# Nanobody recognition of a DUF3846 domain-containing protein

The target was a DUF3846 domain-containing protein from Eubacteriales.

Target sequence: MKVLIVEPGKYPREADIEHTLEAEQAVVGGTIEAVYPWRDSACIVCNDNGIAENLPLNRMLSDYDIIHGTFFVCGLISNDFTDLTPQQMKHYEEMYHDPQLFFLLGKTLCVEHTTPEEYARVMTPPPNTKESYER

Starting nanobody, numbered sequentially: EVQLVESGGGLVKPGGSLRLSCAASGFILSFTGMAWFRQAPGKEREFVSKIRANGSTNYADSVKGRFTISRDNAKNSLYLQMNSLRAEDTAVYYCARLSRGDDESNFIWGQGTLVTVSS

In silico complex, binder last:
């Protein structure tokens, strides 16, 4: 099954995964949820417990919703997952091409499009940082 | 096209039982959050029950122990088994496809099915 895999801090990648629950769960690292943000015959498959598992913020889904952890985009046919078409693959790769950084200005959630290199630098504190990583 | 079609409403006596069905098309119900809501005449629509993609369920306090939400993945269908029905359960019952964060403005709604509980 032809899908677009989107990981935090990385450019999206095309993949061919088995159309089995096990393979789909392995990509997202847990039980799956399907979300339908578009009128197109495609959906997002993500971890349904991403917030509770404290998975990293990945991409903005809407003004007030962020997907946590790795997700993939696949096609829809009737009541099942299917291949992305080549046109869909290109479209969603362009949509999610840039990794995103999330931060608060007061109570306002802000998003910045970035590169994998800048994402890694920001998300990996300088060596002098003594912050305890408790979660 | 995304569609939700409820059925199984009708007239039932207090203490009776009824099973509502919701046939879904255009999406995969088993991986999608689904809910039942109801609206009594002159009242706002209220939450009844939901089932998450992972199968976990939640119920309004007024229906706990009497109503059971379930789904059949092969039929792409949602169900509400209603037992020990009371007059206050009289309402139009709606099937809904939930959105992330339970934002009702993004739900997909069925047309509703009328349940009347009367002696």
């Amino acid at each position: 099954m032809k899908v677009l895999i989107v990981e935090p801090g990385k450019y999206p990648r095309e993949a061919d995964i088995e159309h089995t629950l096990e393979a789909e769960q392995a990509v997202v690292g847990g039980t799956i949820e399907a979300v339908y943000p578009w009128r197109d015959s495609a959906c997002i498959v993500c971890n349904d417990n991403g917030i509770a598992e404290n998975l990293p913020l990945n991409r903005m889904l809407s003004d007030y919703d962020i997907i946590h952890g790795t997700f993939f985009v696949c096609g829809l046919i009737s009541n099942d997952f299917t291949d992305l078409t080549p046109q869909q693959m290109k479209h969603y790769e362009e949509m999610y091409h840039d990794p995103q950084l999330f931060f608060l200005l007061g109570k306002t959630l802000c998003v910045e499009h970035t590169t994998p290199e800048e994402y890694a630098r920001v998300m990996t504190p300088p060596p002098n940082t003594k912050e305890s990583y408790e979660r | 096209e995304v569609q939700l079609v409820e059925s199984g409403g009708g007239l039932v006596k207090p203490g009776g039982s009824l099973r509502l069905s919701c046939a879904a098309s255009g999406f995969i119900l088993s991986f999608t959050g689904m809910a039942w809501f109801r609206q009594a005449p002159g009242k706002e629509r209220e939450f009844v029950s939901k089932i998450r993609a992972n199968g976990s369920t939640n119920y309004a306090d007024s229906v706990k122990g009497r109503f059971t939400i379930s789904r059949d993945n092969a039929k792409n269908s949602l169900y509400l088994q209603m037992n020990s029905l009371r007059a206050e359960d009289t309402a139009v019952y709606y099937c809904a496809r939930l959105s992330r964060g339970d934002d009702e403005s993004n739900f997909i709604w069925g047309q509703g099915t009328l349940v009347t509980v009367s002696s």

All structures and outcomes described here are computed predictions, plausible but untested by experiment.

## CDR1 and the centre of CDR3

The first design changed Ile28 to Pro in CDR1 and ranked better than the starting nanobody, becoming the current lead. Proline kept isoleucine's contacts with target Asn79, Asp80 and Phe81, but lost the contact with Leu76 and a backbone hydrogen bond to Tyr36. These losses do not explain the gain, although proline's ring may have steadied the loop.

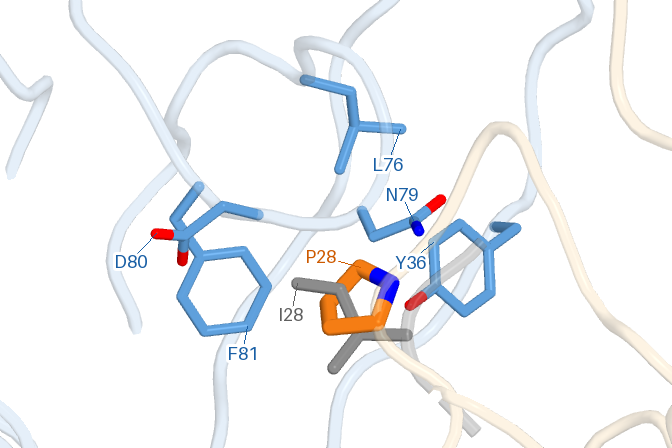
Ile28 to Pro beside target Tyr36, Leu76 and Asn79 to Phe81, with the old side chain gray, the new one orange and target residues blue. These views use one predicted model apiece and draw its polar contacts as dashes; the discussion ignores those that don't recur across predictions.

Arg100 to Tyr and Ser105 to Arg, both in CDR3, were together predicted to boost binding and were kept. Arg100 had formed salt bridges with target Glu33 and Asp65. Tyrosine instead lay against target Val35, Cys46, Ile51, Leu61 and Ile67, a hydrophobic patch suited to an aromatic ring, and hydrogen bonded to the His68 backbone. Arg105 only grazed target Tyr64, though neither substitution's contribution was isolated.

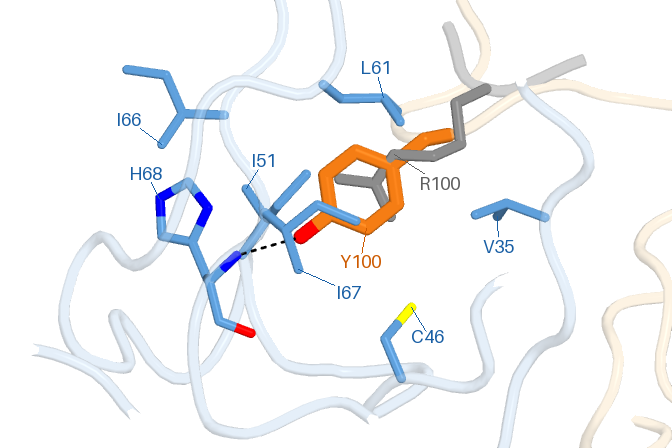
Arg100 to Tyr among target Val35, Cys46, Ile51, Leu61, Ile67 and His68.

A design combining Arg97 to Tyr with Tyr100 to Thr scored far below the current lead. Position 97 still touched target Tyr36, but the small threonine reached only target Pro37 and Leu61. Binder Arg52 also lost its salt bridge to target Asp48. New backbone hydrogen bonds elsewhere apparently could not compensate for these losses.

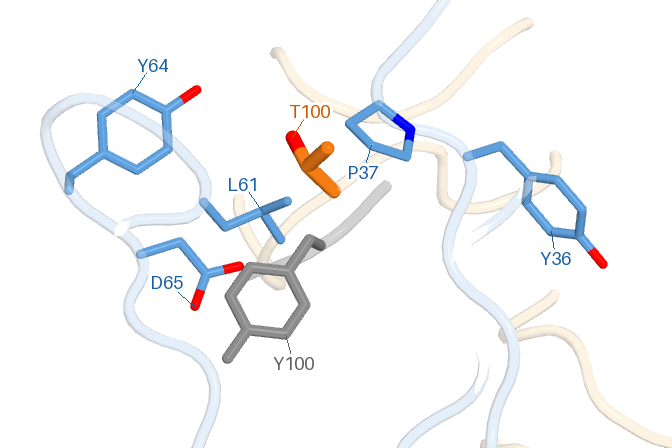
Tyr100 to Thr near target Pro37 and Leu61, with the old binder laid onto the new pose.

Changing Phe27 to Leu in CDR1 left predicted affinity about the same, so phenylalanine stayed. Its ring had rested against target Tyr36, whereas leucine merely brushed Asn79. New contacts between CDR3 and target Asp65 may have offset the loss.

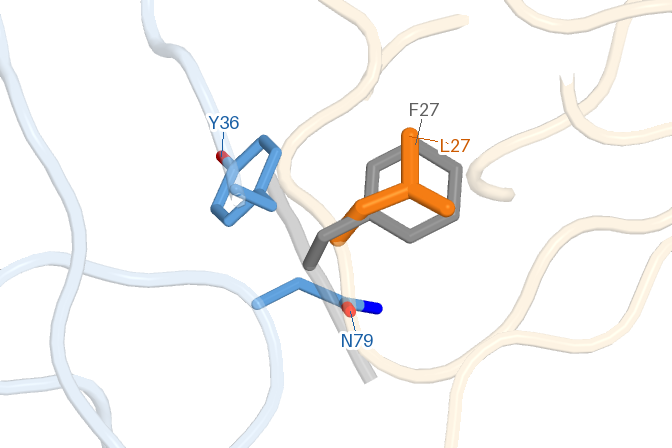
Phe27 to Leu beside target Tyr36 and Asn79.

## CDR2 and the loop flanks

Asn54 to Ser in CDR2, paired with Asp103 to Asn in CDR3, was expected to help, and both were carried forward. Serine preserved the contact with target Thr31 and the hydrogen bonds to Asp48. Binder Asp103 had sat close to the similarly charged target Asp65, which the neutral asparagine touched lightly. Relief of repulsion is a plausible explanation, though the substitutions were not tested separately.

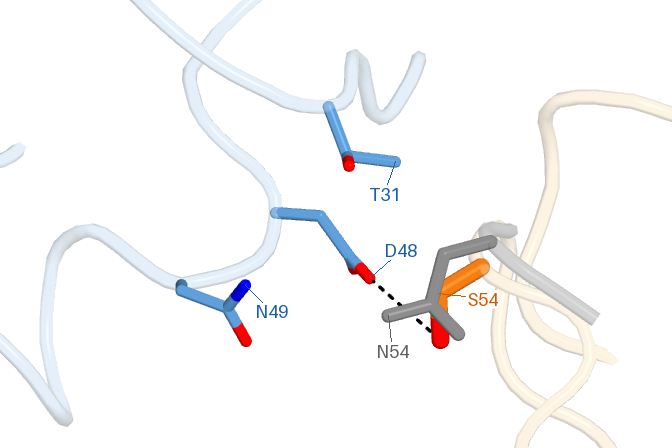
Asn54 to Ser beside target Thr31, Asp48 and Asn49.

Ser99 to Gly with Arg105 to Tyr ranked level with the current lead and was not adopted. Glycine gave up a marginal contact with target Glu33, while tyrosine leaned on target Tyr64 as arginine had. Either large side chain seemed able to supply that contact.

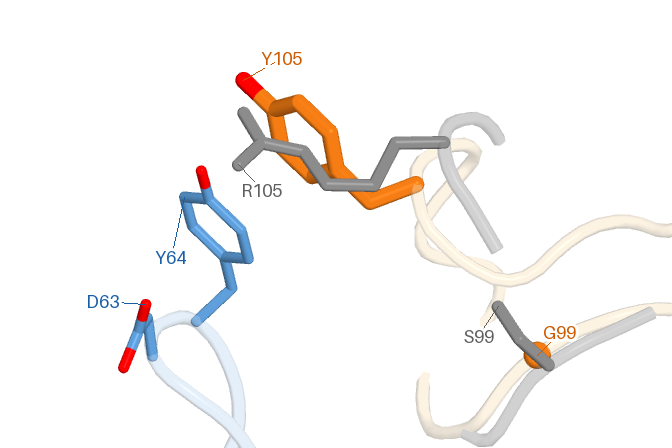
Arg105 to Tyr and Ser99 to Gly, with target Asp63 and Tyr64.

The next design combined Ser30 to Ala in CDR1, Ser56 to Ile in CDR2 and Ser99 to Gly in CDR3; it scored above the current lead and replaced it. None of the new residues made a lasting target contact, but binder Asn103 and Asn106 gained hydrogen bonds to target Asp65. The benefit may have been indirect, through loop shape, and cannot be assigned to one substitution.

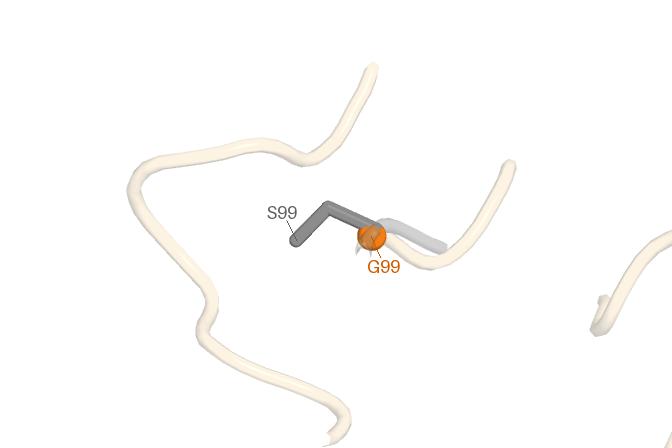
Ser99 to Gly, with no target residue close enough to be drawn.

## CDR3 and the hydrophobic patch

Tyr100 to Phe with Arg105 to Glu was predicted to diminish binding and was dropped. Phenylalanine kept much of the hydrophobic contact but, lacking the hydroxyl, lost the hydrogen bonds to target His68. It also no longer reached target Cys46 or Ile51. Glu105 left target Tyr64, and its charge may have been unwelcome near Asp65, which lost its hydrogen bonds from binder Asn103 and Asn106.

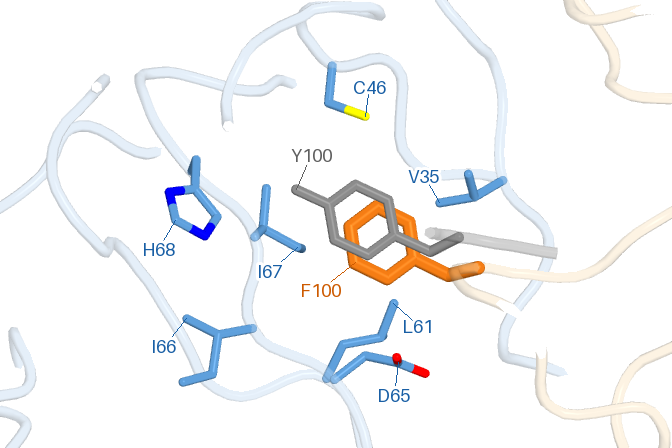
Tyr100 to Phe among target Val35, Cys46, Leu61 and Asp65 to His68.

With Arg52 to Lys in CDR2 and Tyr100 to Asn, predicted affinity was lower, and the current lead stood. Arg52 had formed a salt bridge with target Asp48 and hydrogen bonded to its backbone and to Asn49. Lysine held none of these, suggesting that charge alone could not replace the branched guanidinium group. Asn100 hydrogen bonded to target Asp65 but retained only Leu61 of the hydrophobic patch.

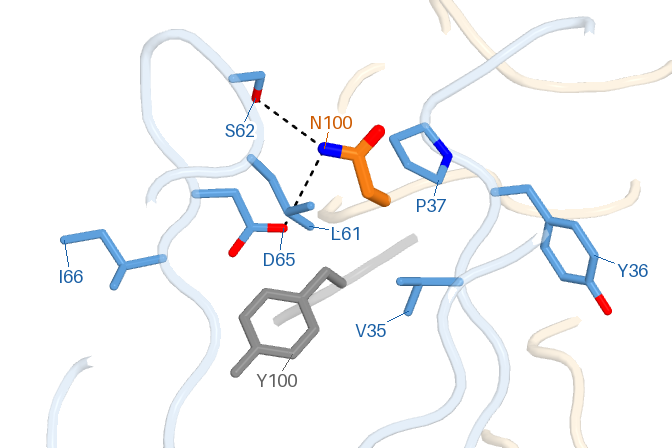
Tyr100 to Asn near target Val35, Leu61 and Asp65.

Leu98 to Ala made no appreciable difference to the ranking and was not retained. Neither residue touched the target consistently, which fitted a minor interface role for this CDR3 position.

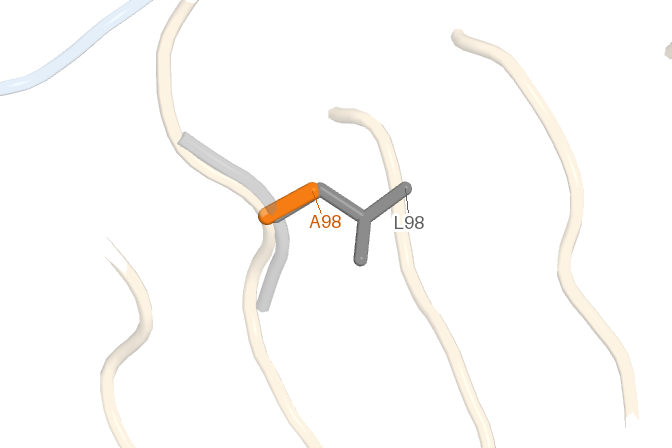
Leu98 to Ala, with no target residue near enough to be shown.

Tyr100 to Arg with Arg105 to Glu ranked far worse and was discarded. Arg100 formed a salt bridge with target Asp65 but lost tyrosine's contacts with Cys46, Ile51, Ile67 and His68. Glu105 again left target Tyr64, and CDR2 lost bonds to target Asp48. This design differed from the Phe100 design only at position 100, so its larger decline suggested that the patch preferred an aromatic ring to a charged chain.

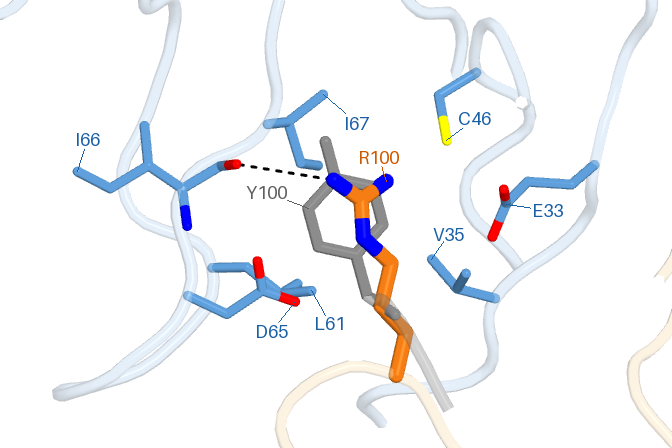
Tyr100 to Arg among target Val35, Leu61, Asp65 and Ile66.

## CDR1 around target Tyr36

Pro28 to Ile with Thr32 to Ser scored about the same as the current lead, which was retained. Isoleucine recovered its backbone hydrogen bond to target Tyr36 and its contact with Leu76. Serine lost threonine's hydrogen bond to that tyrosine and only skimmed the surface. Binder Arg105 meanwhile gained a salt bridge to target Asp65, so gains and losses may have balanced.

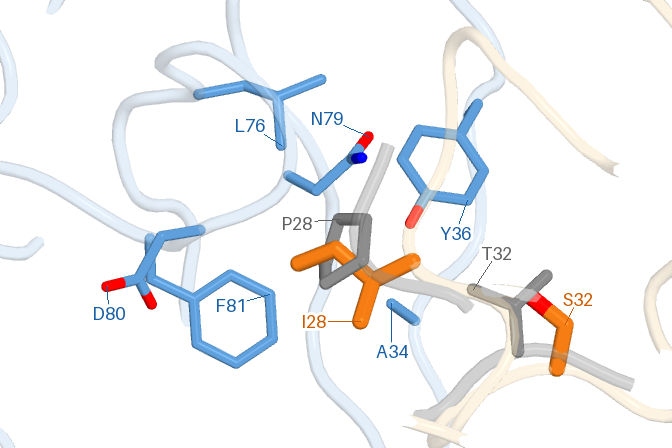
Pro28 to Ile and Thr32 to Ser, with target Ala34, Tyr36, Leu76 and Asn79 to Phe81.

Together, Pro28 to Thr, Ser54 to Asn and Arg105 to Thr were expected to hurt binding greatly, and none was kept. Thr28 hydrogen bonded to target Tyr36 and Asn79 but lost proline's close fit against them and against Asp80 and Phe81. Thr105 did not reach target Tyr64, whereas Asn54 preserved serine's contacts. Lost packing at positions 28 and 105 was thus the likelier cause.

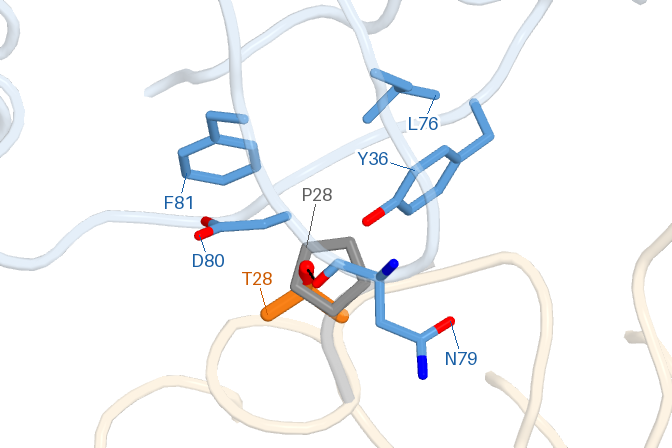
Pro28 to Thr beside target Tyr36 and Asn79 to Phe81.

Phe27 to Met scored below the current lead and was set aside. Methionine still met target Tyr36, but binder Gly26 and Thr32 lost hydrogen bonds, and Pro28 parted from target Phe81. The ring may have helped organize CDR1, although leucine had caused some of the same losses without penalty in an earlier background.

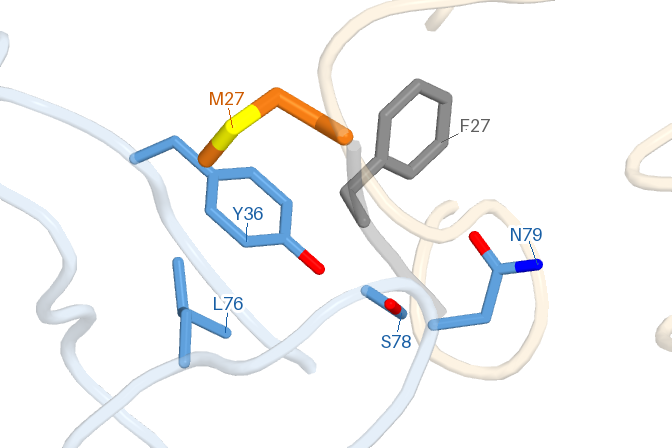
Phe27 to Met near target Tyr36, Leu76, Ser78 and Asn79.

## The CDR3 periphery and the aromatic contacts

Predicted affinity was higher with Asp102 to Gly and Phe107 to Ser, and this design became the current lead. Neither original residue had held a target contact, nor did Ser107. Gly102 lightly touched target Glu33, which gained a hydrogen bond from the binder's Gly101 backbone. Target Asp65 gained a salt bridge to binder Arg105 while losing its bond to Asn106. Removing a negative charge may have eased the approach to this acidic surface, but a contribution from Ser107 could not be excluded.

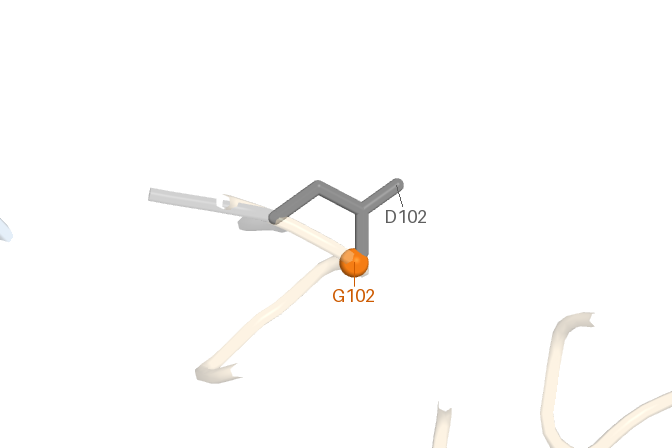
Asp102 to Gly, with no target residue close enough to be drawn.

Phe31 to Met in CDR1, with Tyr100 to Asn and Arg105 to Asn, ranked far worse and was rejected. Methionine preserved the contacts with target Leu21, Ile32 and Phe81 and the backbone hydrogen bond to Ala34. Asn100, however, surrendered most of the hydrophobic patch and the bonds to target His68, while Asn105 lost target Tyr64 and Asp65. The contacts pointed to CDR3 as the likelier source of the decline.

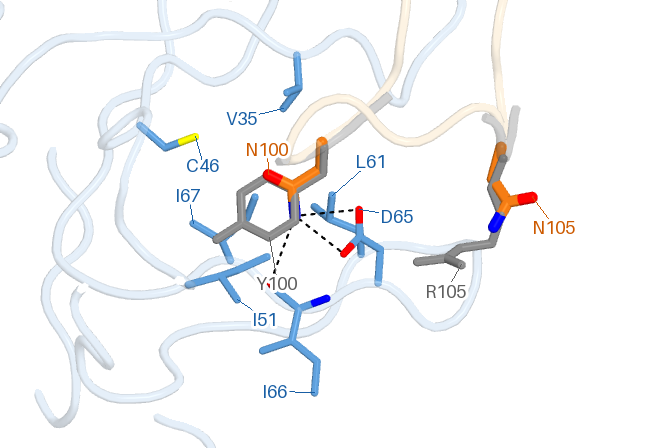
Tyr100 to Asn and Arg105 to Asn, with target Val35, Cys46, Ile51, Leu61 and Asp65 to Ile67.

## The interface as a whole

The best design overall was the one that introduced Gly102 and Ser107, having inherited Pro28, Ala30, Ser54, Ile56, Gly99, Tyr100, Asn103 and Arg105. It ranked far better than the start, and its interface was predicted with confidence.

Final sequence: EVQLVESGGGLVKPGGSLRLSCAASGFPLAFTGMAWFRQAPGKEREFVSKIRASGITNYADSVKGRFTISRDNAKNSLYLQMNSLRAEDTAVYYCARLGYGGNERNSIWGQGTLVTVSS

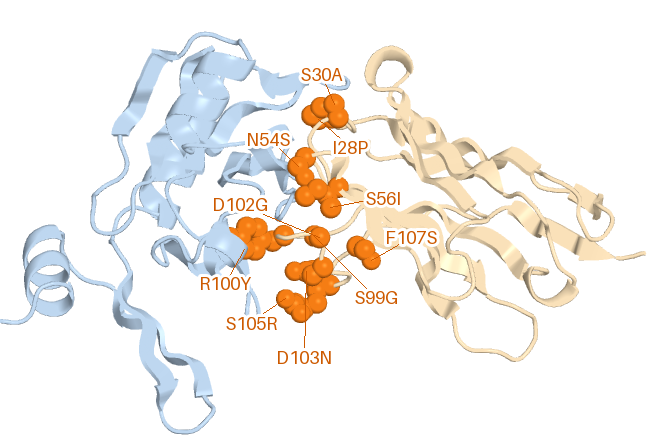
The final complex, with the target pale blue, the binder pale orange and side chains that differ from the start as orange spheres.

The predictions favored tyrosine at binder position 100, its ring covering the target patch around Val35, Leu61 and Ile67 and its hydroxyl reaching His68. Nearby, they favored neutral residues at 102 and 103, close to target Glu33 and Asp65, and a large side chain such as arginine at 105 against target Tyr64. In CDR1, the preferred arrangement set Phe27, Pro28 and Thr32 around target Tyr36, with the hydrophobic Phe31 against target Leu21, Ile32 and Phe81. In CDR2, Arg52 and Ser54 supplied polar partners for target Asp48.

The modelled outcomes argued against small polar or charged residues at 100, short or acidic ones at 105, acidic residues at 102 and 103, and methionine at 27. Lysine at 52 and threonine at 28 were also suspect, although, like most of these substitutions, they were seen only in combination with others.